The target is a spore coat protein from Bacillales.

Target sequence: MAQQQPLAIHETMELHEALNFKTVCALKSKMMYGLAHDEDLKALLELNVQQSTVAIQALQSLLARSPIQ

Starting minibinder sequence: PSDDELIRILLGRSGGSEEDRKLVARFMRFLRANNPEAYQVTIDFIRGIYESDDEDKDKFFAAVHEQLAEMAKEVLPPPQ

In silico complex, binder last:
């Protein structure tokens, strides 16, 4: 844990940008899912939400290791 | 309508539980403070529903509110 490589400053900034992007994508997919009628479209949006949510949680975990938040 | 008025409209026309409405309100504050782009996307979506001529507006507000509450539970700590 202490011997895991700490995030460089540019890595921290890039992870924040990725987190913000994934959050936007997840929100769009969530809201479109709420409006969609087509079951195939809903299934695709749900998959995108699942993938985005996993990425968001992973990015949040990585950022928790940053000495600069 | 202002952003705050749009949020009140969403919460009031959601049909959601009081607990979920509080959760969504907290989520919107979190987004505004921490992710302005995500906040703006959400607000623009709500505004689009409000300004539409769609007779199913209340269903759309309820559906969007439900999805926002679900995401808040995954991103924010549970309310207690």
């Amino acid at each position: 844990m202490a011997q895991q490589q700490p995030l460089a400053i540019h890595e921290t900034m890039e992870l924040h940008e990725a987190l913000n992007f994934k959050t936007v994508c997840a929100l769009k997919s969530k809201m479109m899912y709420g409006l969609a009628h087509d079951e195939d479209l809903k299934a695709l949006l749900e998959l995108n939400v699942q993938q985005s949510t996993v990425a968001i949680q992973a990015l949040q975990s990585l950022l928790a290791r940053s000495p600069i938040q | 309508p202002s952003d705050d008025e749009l949020i009140r409209i969403l919460l009031g026309r959601s049909g959601g539980s009081e607990e979920d409405r509080k959760l969504v309100a907290r989520f919107m504050r979190f987004l505004r403070a921490n992710n302005p782009e995500a906040y703006q996307v959400t607000i623009d979506f709500i505004r689009g529903i409000y300004e539409s001529d769609d007779e199913d507006k209340d269903k759309f507000f309820a559906a969007v509110h439900e999805q926002l509450a679900e995401m808040a539970k995954e991103v924010l700590p549970p309310p207690q």

Every structure and every effect on binding described here is a computed prediction, not a measurement.

The first variant makes the substitution Ala38→Gln in the binder's third helix, where alanine grazes the target's Thr23, Val24 and Leu27. It ranks worse than the starting design, which remains the template until something outranks it. No reliable bound structure emerges, but glutamine may be too long and polar for this spot.

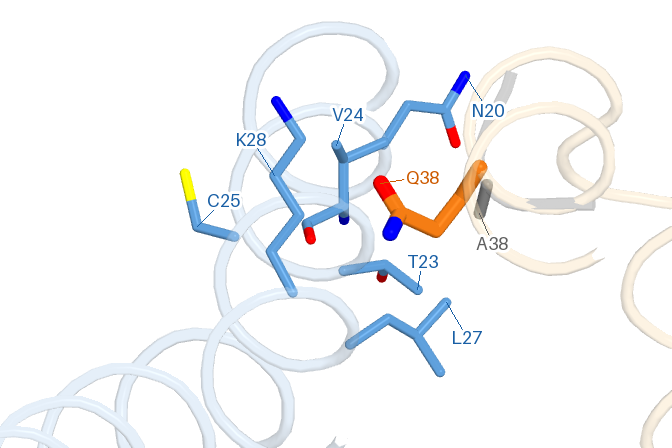
Ala38→Gln overlaid on the template's pose, with the old side chain gray, the new one orange and target residues, including Thr23, Val24 and Leu27, blue. Dashes in these pictures mark polar contacts in a single prediction; the text follows the consensus of the predictions, so the two can differ.

In the binder's fourth helix, Glu70→Phe replaces a residue that forms a salt bridge with the target's Lys30. This ranks worse, and the binder's placement is uncertain. Phenylalanine has no charge to offer the lysine, which is a plausible cause.

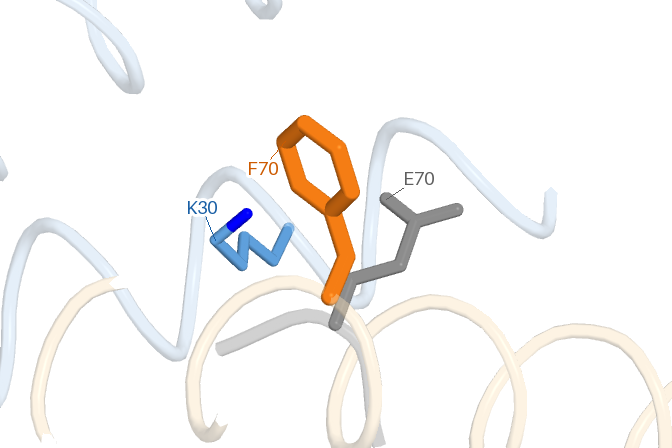
Glu70→Phe beside the target's Lys30.

Next door, Met71→Tyr changes a side chain nestled among the target's Thr23, Ala26, Leu27 and Lys30. The variant ranks worse, with no dependable model of the complex. Methionine can bend to fit between neighbors, and a rigid aromatic ring probably cannot follow the same path.

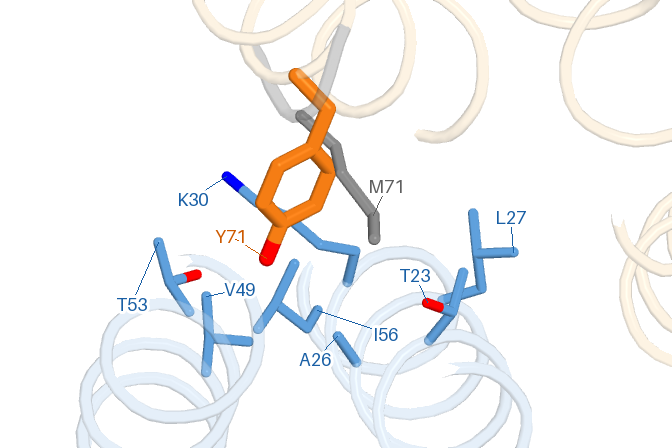
Met71→Tyr overlaid on the template's pose, near the target's Thr23, Ala26, Leu27 and Lys30.

Thr42→Tyr + Met71→Tyr pairs that substitution with one in the third helix, where threonine lightly brushes the target's Leu27 and Met31. The pair ranks worse than the template and cannot be placed with confidence. Since Met71→Tyr is unfavorable alone, this says little about position 42.

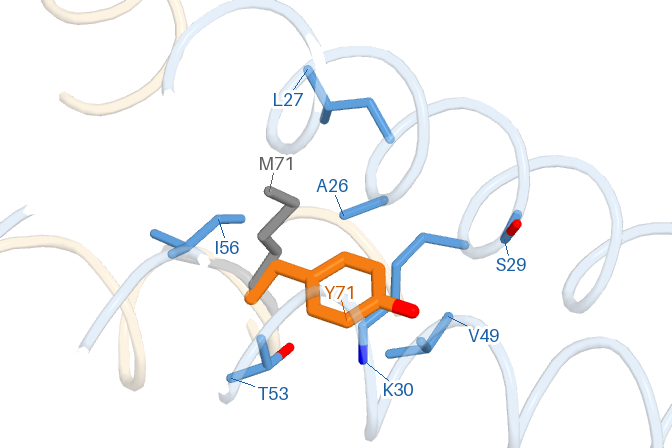
Met71→Tyr from the paired variant, overlaid on the template's pose near the target's Ala26, Leu27 and Lys30.

Phe27→His + Val64→Ala alters two hydrophobic contacts: Phe27 in the binder's second helix rests against the target's Leu27, and Val64 in the fourth against its Met31. The result is a worse ranking and an unresolved binding geometry. Both substitutions reduce nonpolar surface, so either could be responsible.

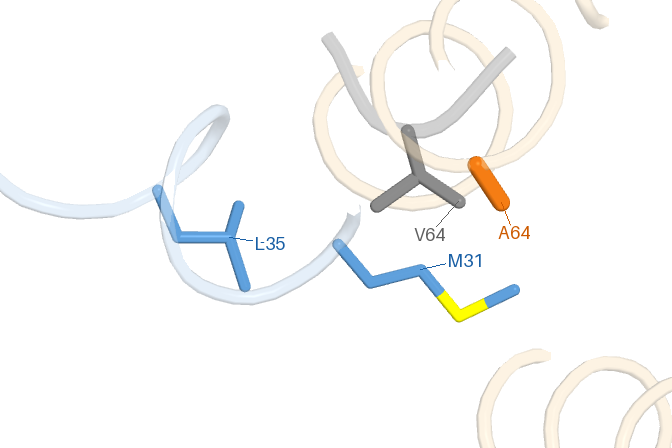
Val64→Ala with the target's Met31 and Leu35.

Asn35→Asp falls in the loop between the binder's second and third helices, where asparagine lies against the target's Asn20. It ranks worse, leaving no trustworthy contacts to inspect. Aspartate has nearly the same shape, so the likely problem is its negative charge or the loss of the amide's hydrogen bond donor.

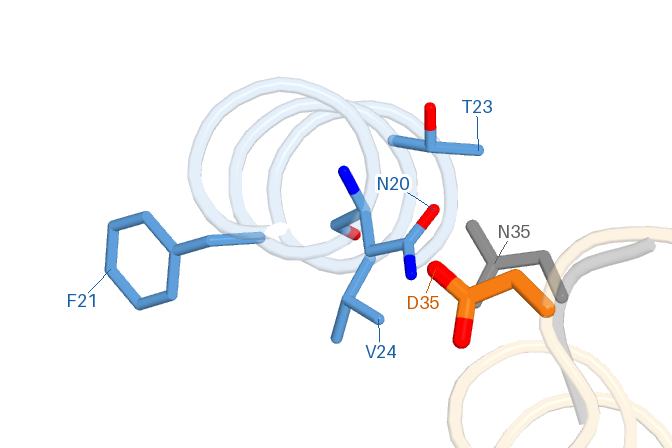
Asn35→Asp overlaid on the template's pose, near the target's Asn20, Phe21, Thr23 and Val24.

Glu37→Trp + Phe60→Ile changes a third-helix residue touching the target's Val24 and a fourth-helix residue touching its Leu35. The ranking is about the same, and the template stays. Tryptophan keeps the Val24 contact and also reaches the target's Phe21, while isoleucine still meets Leu35. The extra contact may be worth little, or the two substitutions may offset each other.

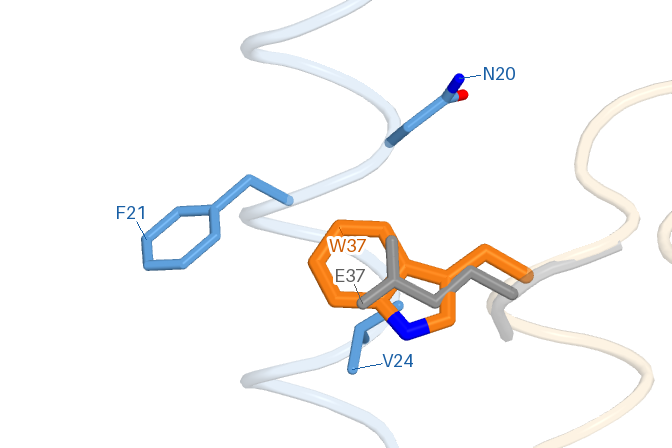
Glu37→Trp with the target's Asn20, Phe21 and Val24.

Gln67→Ala shortens a fourth-helix side chain that lies against the target's Lys30 and Tyr33. This variant ranks better and becomes the template. Alanine contacts the target's Lys30 and Met31. Elsewhere, the binder's Asn35 gains a hydrogen bond to the backbone of the target's Asn20, while the binder's Phe27 and Leu31 lose their close contact with the target's Leu27. A small, helix-favoring residue here may let the two proteins settle together more comfortably.

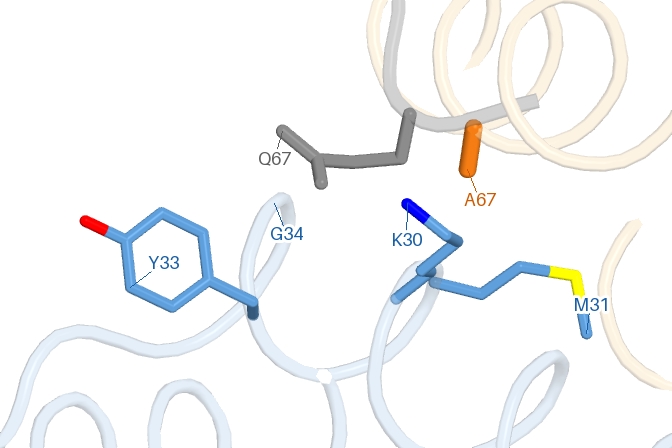
Gln67→Ala with the target's Lys30, Met31, Tyr33 and Gly34.

Phe27→Asp changes a second-helix residue that now only skims the target's Leu27. It ranks far worse, and no convincing complex is predicted. So faint a contact does not explain the drop. The phenylalanine may support the binder's own hydrophobic core, where a charge would be costly.

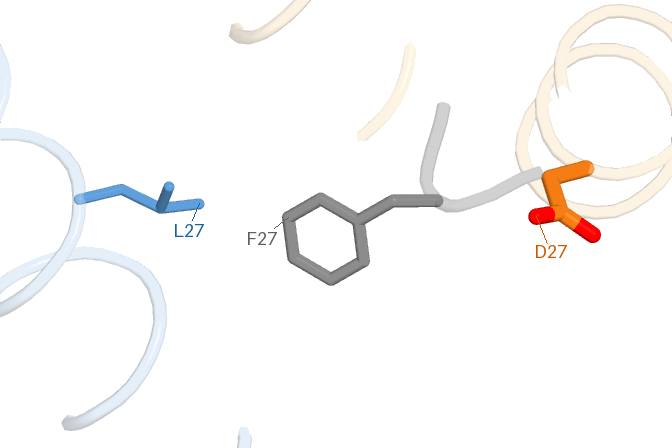
Phe27→Asp overlaid on the template's pose, beside the target's Leu27.

In Thr42→Val + Glu74→Tyr, the threonine lightly touches the target's Leu27 and Met31, while the fourth-helix glutamate contacts its Thr53 and hydrogen bonds to its Gln57. The ranking hardly moves, so neither substitution is kept. Valine sits more snugly against Leu27 and Met31. Tyrosine contacts the target's Thr53 and Ile56, with a hydrogen bond to Thr53 and a backbone hydrogen bond to its Gln60. Again, new contacts alone do not guarantee a better design.

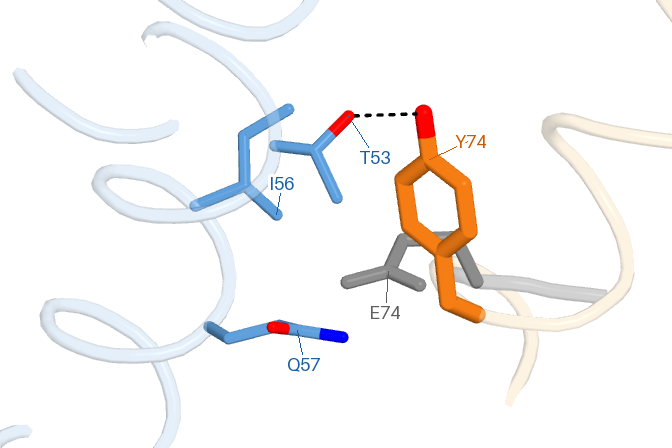
Glu74→Tyr with the target's Thr53, Ile56 and Gln57.

Met71→Gln + Val75→Tyr replaces the methionine among the target's Thr23, Ala26, Leu27 and Lys30, plus a valine one turn along that just reaches its Gln60. Together they rank far worse, without a reliable bound arrangement. Glutamine is about as long as methionine but polar, which probably suits this largely nonpolar patch poorly. The bulky tyrosine could also contribute.

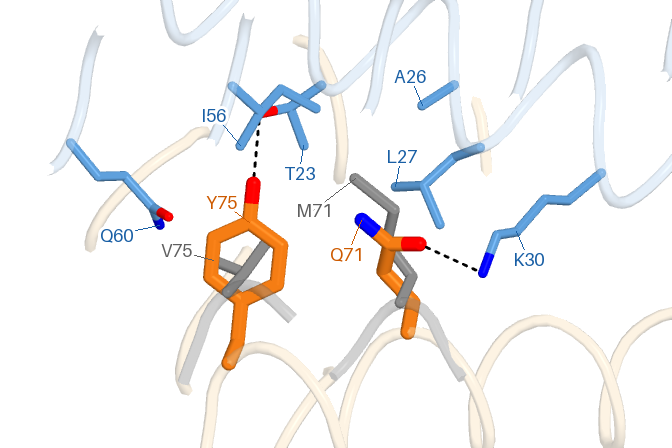
Met71→Gln + Val75→Tyr with the target's Thr23, Ala26, Leu27, Lys30, Ile56 and Gln60.

Also on the fourth helix, Leu68→His + Glu74→Lys changes a leucine that grazes the target's Leu27 and the glutamate that meets its Thr53 and Gln57. The variant ranks far worse, and its position on the target is unclear. Histidine may disturb hydrophobic packing, and lysine may be repelled by the target's nearby Lys30, but their effects cannot be separated.

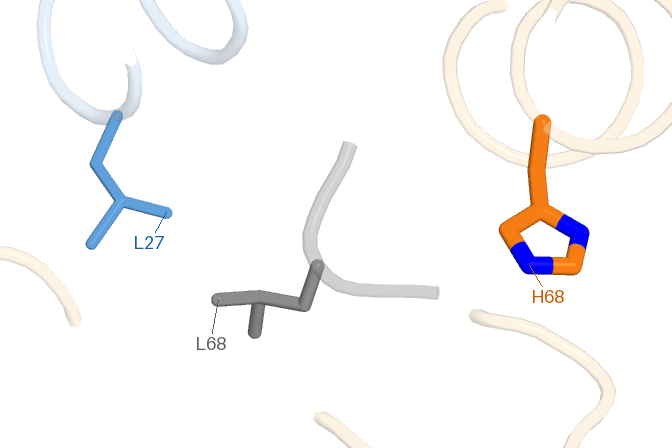
Leu68→His overlaid on the template's pose, beside the target's Leu27.

Phe60→Lys + Leu68→Val swaps the ring lying against the target's Leu35 and trims the leucine near its Leu27. The pair ranks better, and both substitutions enter the template. Lysine still contacts Leu35, presumably through its hydrocarbon stem, and valine lightly touches the target's Leu27 and Met31. Between them, the binder's Val64 now reaches Leu35 too. Less bulk on either side may help this helix seat itself, though neither substitution can take the credit alone.

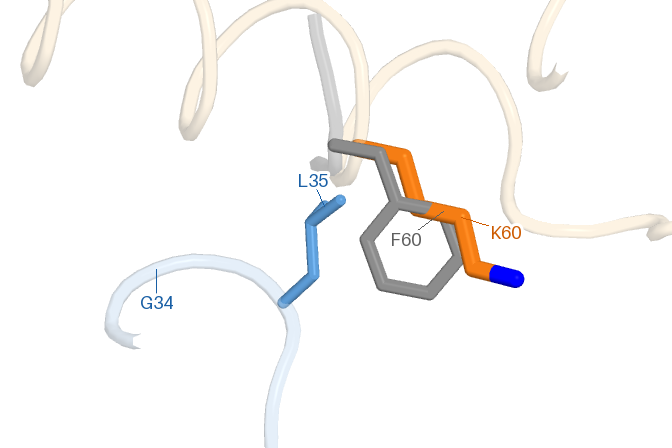
Phe60→Lys with the target's Gly34 and Leu35.

Phe45→Tyr + Met71→Trp enlarges two binder residues: the third-helix phenylalanine covering the target's Met31, Met32 and Leu35, and the methionine against its Thr23, Ala26, Leu27 and Lys30. This ranks far worse and yields no credible docking geometry. Tryptophan may be too bulky, in line with the tyrosine results at 71, and the new hydroxyl at 45 may lack a partner among nonpolar neighbors.

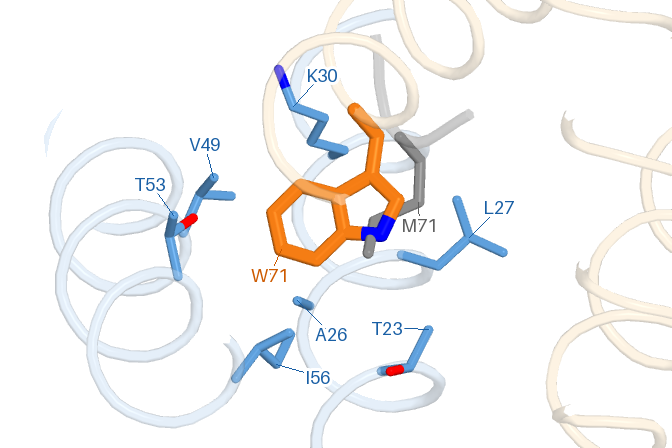
Met71→Trp among target residues including Thr23, Ala26, Leu27 and Lys30.

On the third helix, Glu37→Thr + Val41→Trp changes residues that touch the target's Val24 and Lys28, respectively. The ranking is far worse. Threonine contacts the target's Asn20 instead, and tryptophan spreads across its Val24, Lys28 and Met31. The binder's Ala38 shifts from the target's Val24 to Thr23, and its Glu74 gains a backbone hydrogen bond to the target's Gln57. Meanwhile, the binder's Asn35 loses its hydrogen bond and its Val64 loses the target's Leu35. The large ring may be levering the binder out of position.

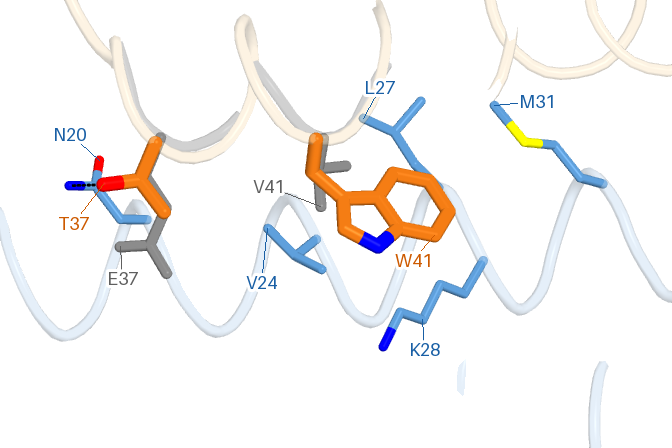
Glu37→Thr + Val41→Trp, with the template overlaid on the variant's pose, near the target's Asn20, Val24, Lys28 and Met31.

Val64→Gly + Glu74→Tyr replaces the valine against the target's Met31 and Leu35, and the glutamate that now forms a salt bridge with its Lys30 and a hydrogen bond with its Thr53. This combination ranks worse. Glycine makes no consistent contact, and tyrosine simply rests against Thr53. The binder's Glu70 gains packing against Lys30, but its Phe45 loses the target's Met32. Glycine is the likelier culprit, since it removes a hydrophobic side chain and tends to destabilize helices.

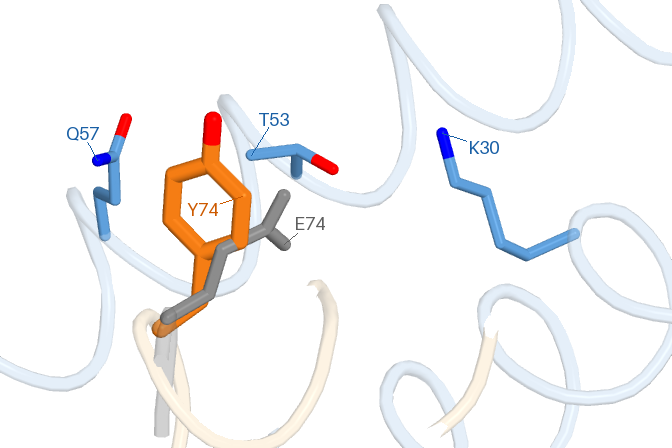
Glu74→Tyr with the target's Lys30, Thr53 and Gln57.

Glu70→Asp + Glu74→Leu changes both glutamates paired with the target's Lys30, the second of which also hydrogen bonds to its Thr53. The variant ranks better and takes over as the template. Aspartate keeps the salt bridge and sits closely against Lys30. Leucine contacts the target's Thr53, Ile56 and Gln57 and makes a backbone hydrogen bond to its Gln60. One acidic partner may be enough for the lysine, freeing position 74 to cover nonpolar surface, although neither substitution is tested alone.

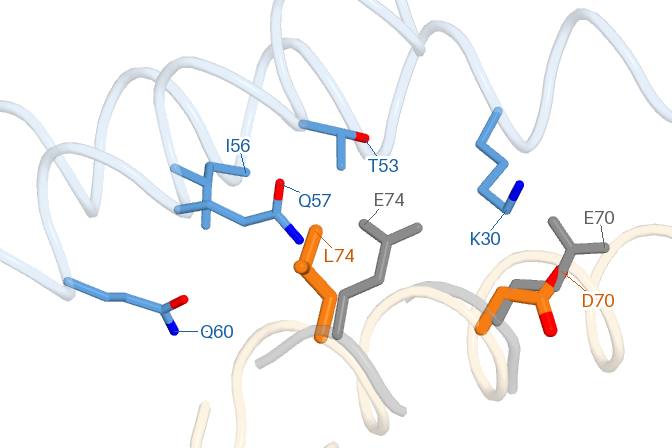
Glu70→Asp + Glu74→Leu with the target's Lys30, Thr53, Ile56, Gln57 and Gln60.

Ile49→Phe + Ala67→Met changes a third-helix isoleucine at the edge of the target's Leu35 and the alanine against its Lys30 and Met31. It ranks far worse. Phenylalanine meets Leu35 more fully, methionine keeps alanine's partners, and the binder's Val41 gains contact with Met31. However, the binder's Phe45, Lys60 and Ala63 lose the target's Met32, Leu35 and Gly34, respectively. Added bulk probably props this end of the interface open, consistent with alanine outranking glutamine at 67.

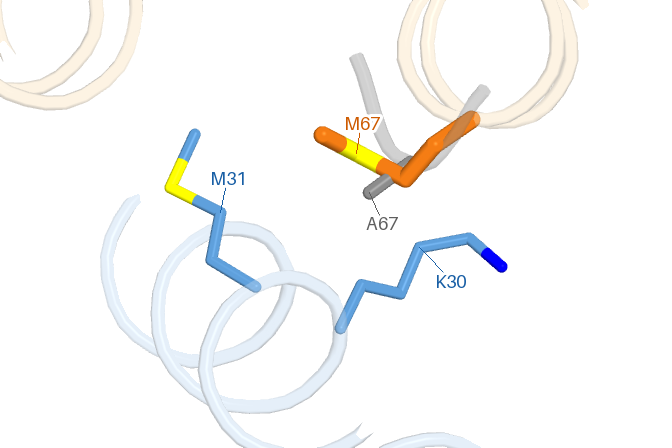
Ala67→Met with the target's Lys30 and Met31.

The best design overall carries Phe60→Lys + Gln67→Ala + Leu68→Val + Glu70→Asp + Glu74→Leu. It ranks far better than the start, and its interface is predicted with confidence.

Final sequence: PSDDELIRILLGRSGGSEEDRKLVARFMRFLRANNPEAYQVTIDFIRGIYESDDEDKDKKFAAVHEAVADMAKLVLPPPQ

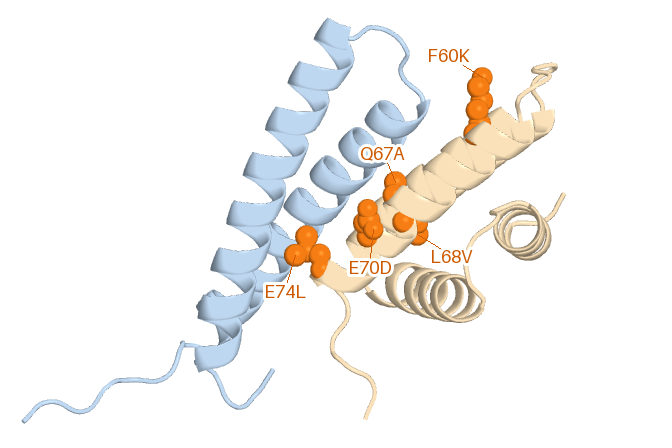
The final complex, with the target pale blue, the binder pale orange and the side chains that differ from the start as orange spheres.

Against this target, the predictions favor two binder helices lying closely over the largely nonpolar strip formed by the target's Val24, Leu27, Met31 and Leu35. The binder's Val41, Phe45, Val64 and Met71 supply much of the hydrophobic contact, and every variant that replaces one of them ranks worse. Position 71 appears to need a flexible, nonpolar side chain, while small alanines are preferred at 38 and 67.

Around that center, the predictions favor a neutral asparagine at binder position 35 for the target's Asn20 and an acidic residue at 70 for its Lys30. Leucine at 74, paired with aspartate at 70, suits the target's patch of Thr53, Ile56 and Gln57. Binder position 60 need not be aromatic, since lysine does well there alongside valine at 68. The predictions argue against a charge at 27 and rings at 71 and, less certainly because the substitutions come in pairs, against extra bulk at 41 or 49, histidine at 68 and anything smaller than valine at 64. A larger side chain that adds contacts locally can cost the close fit elsewhere.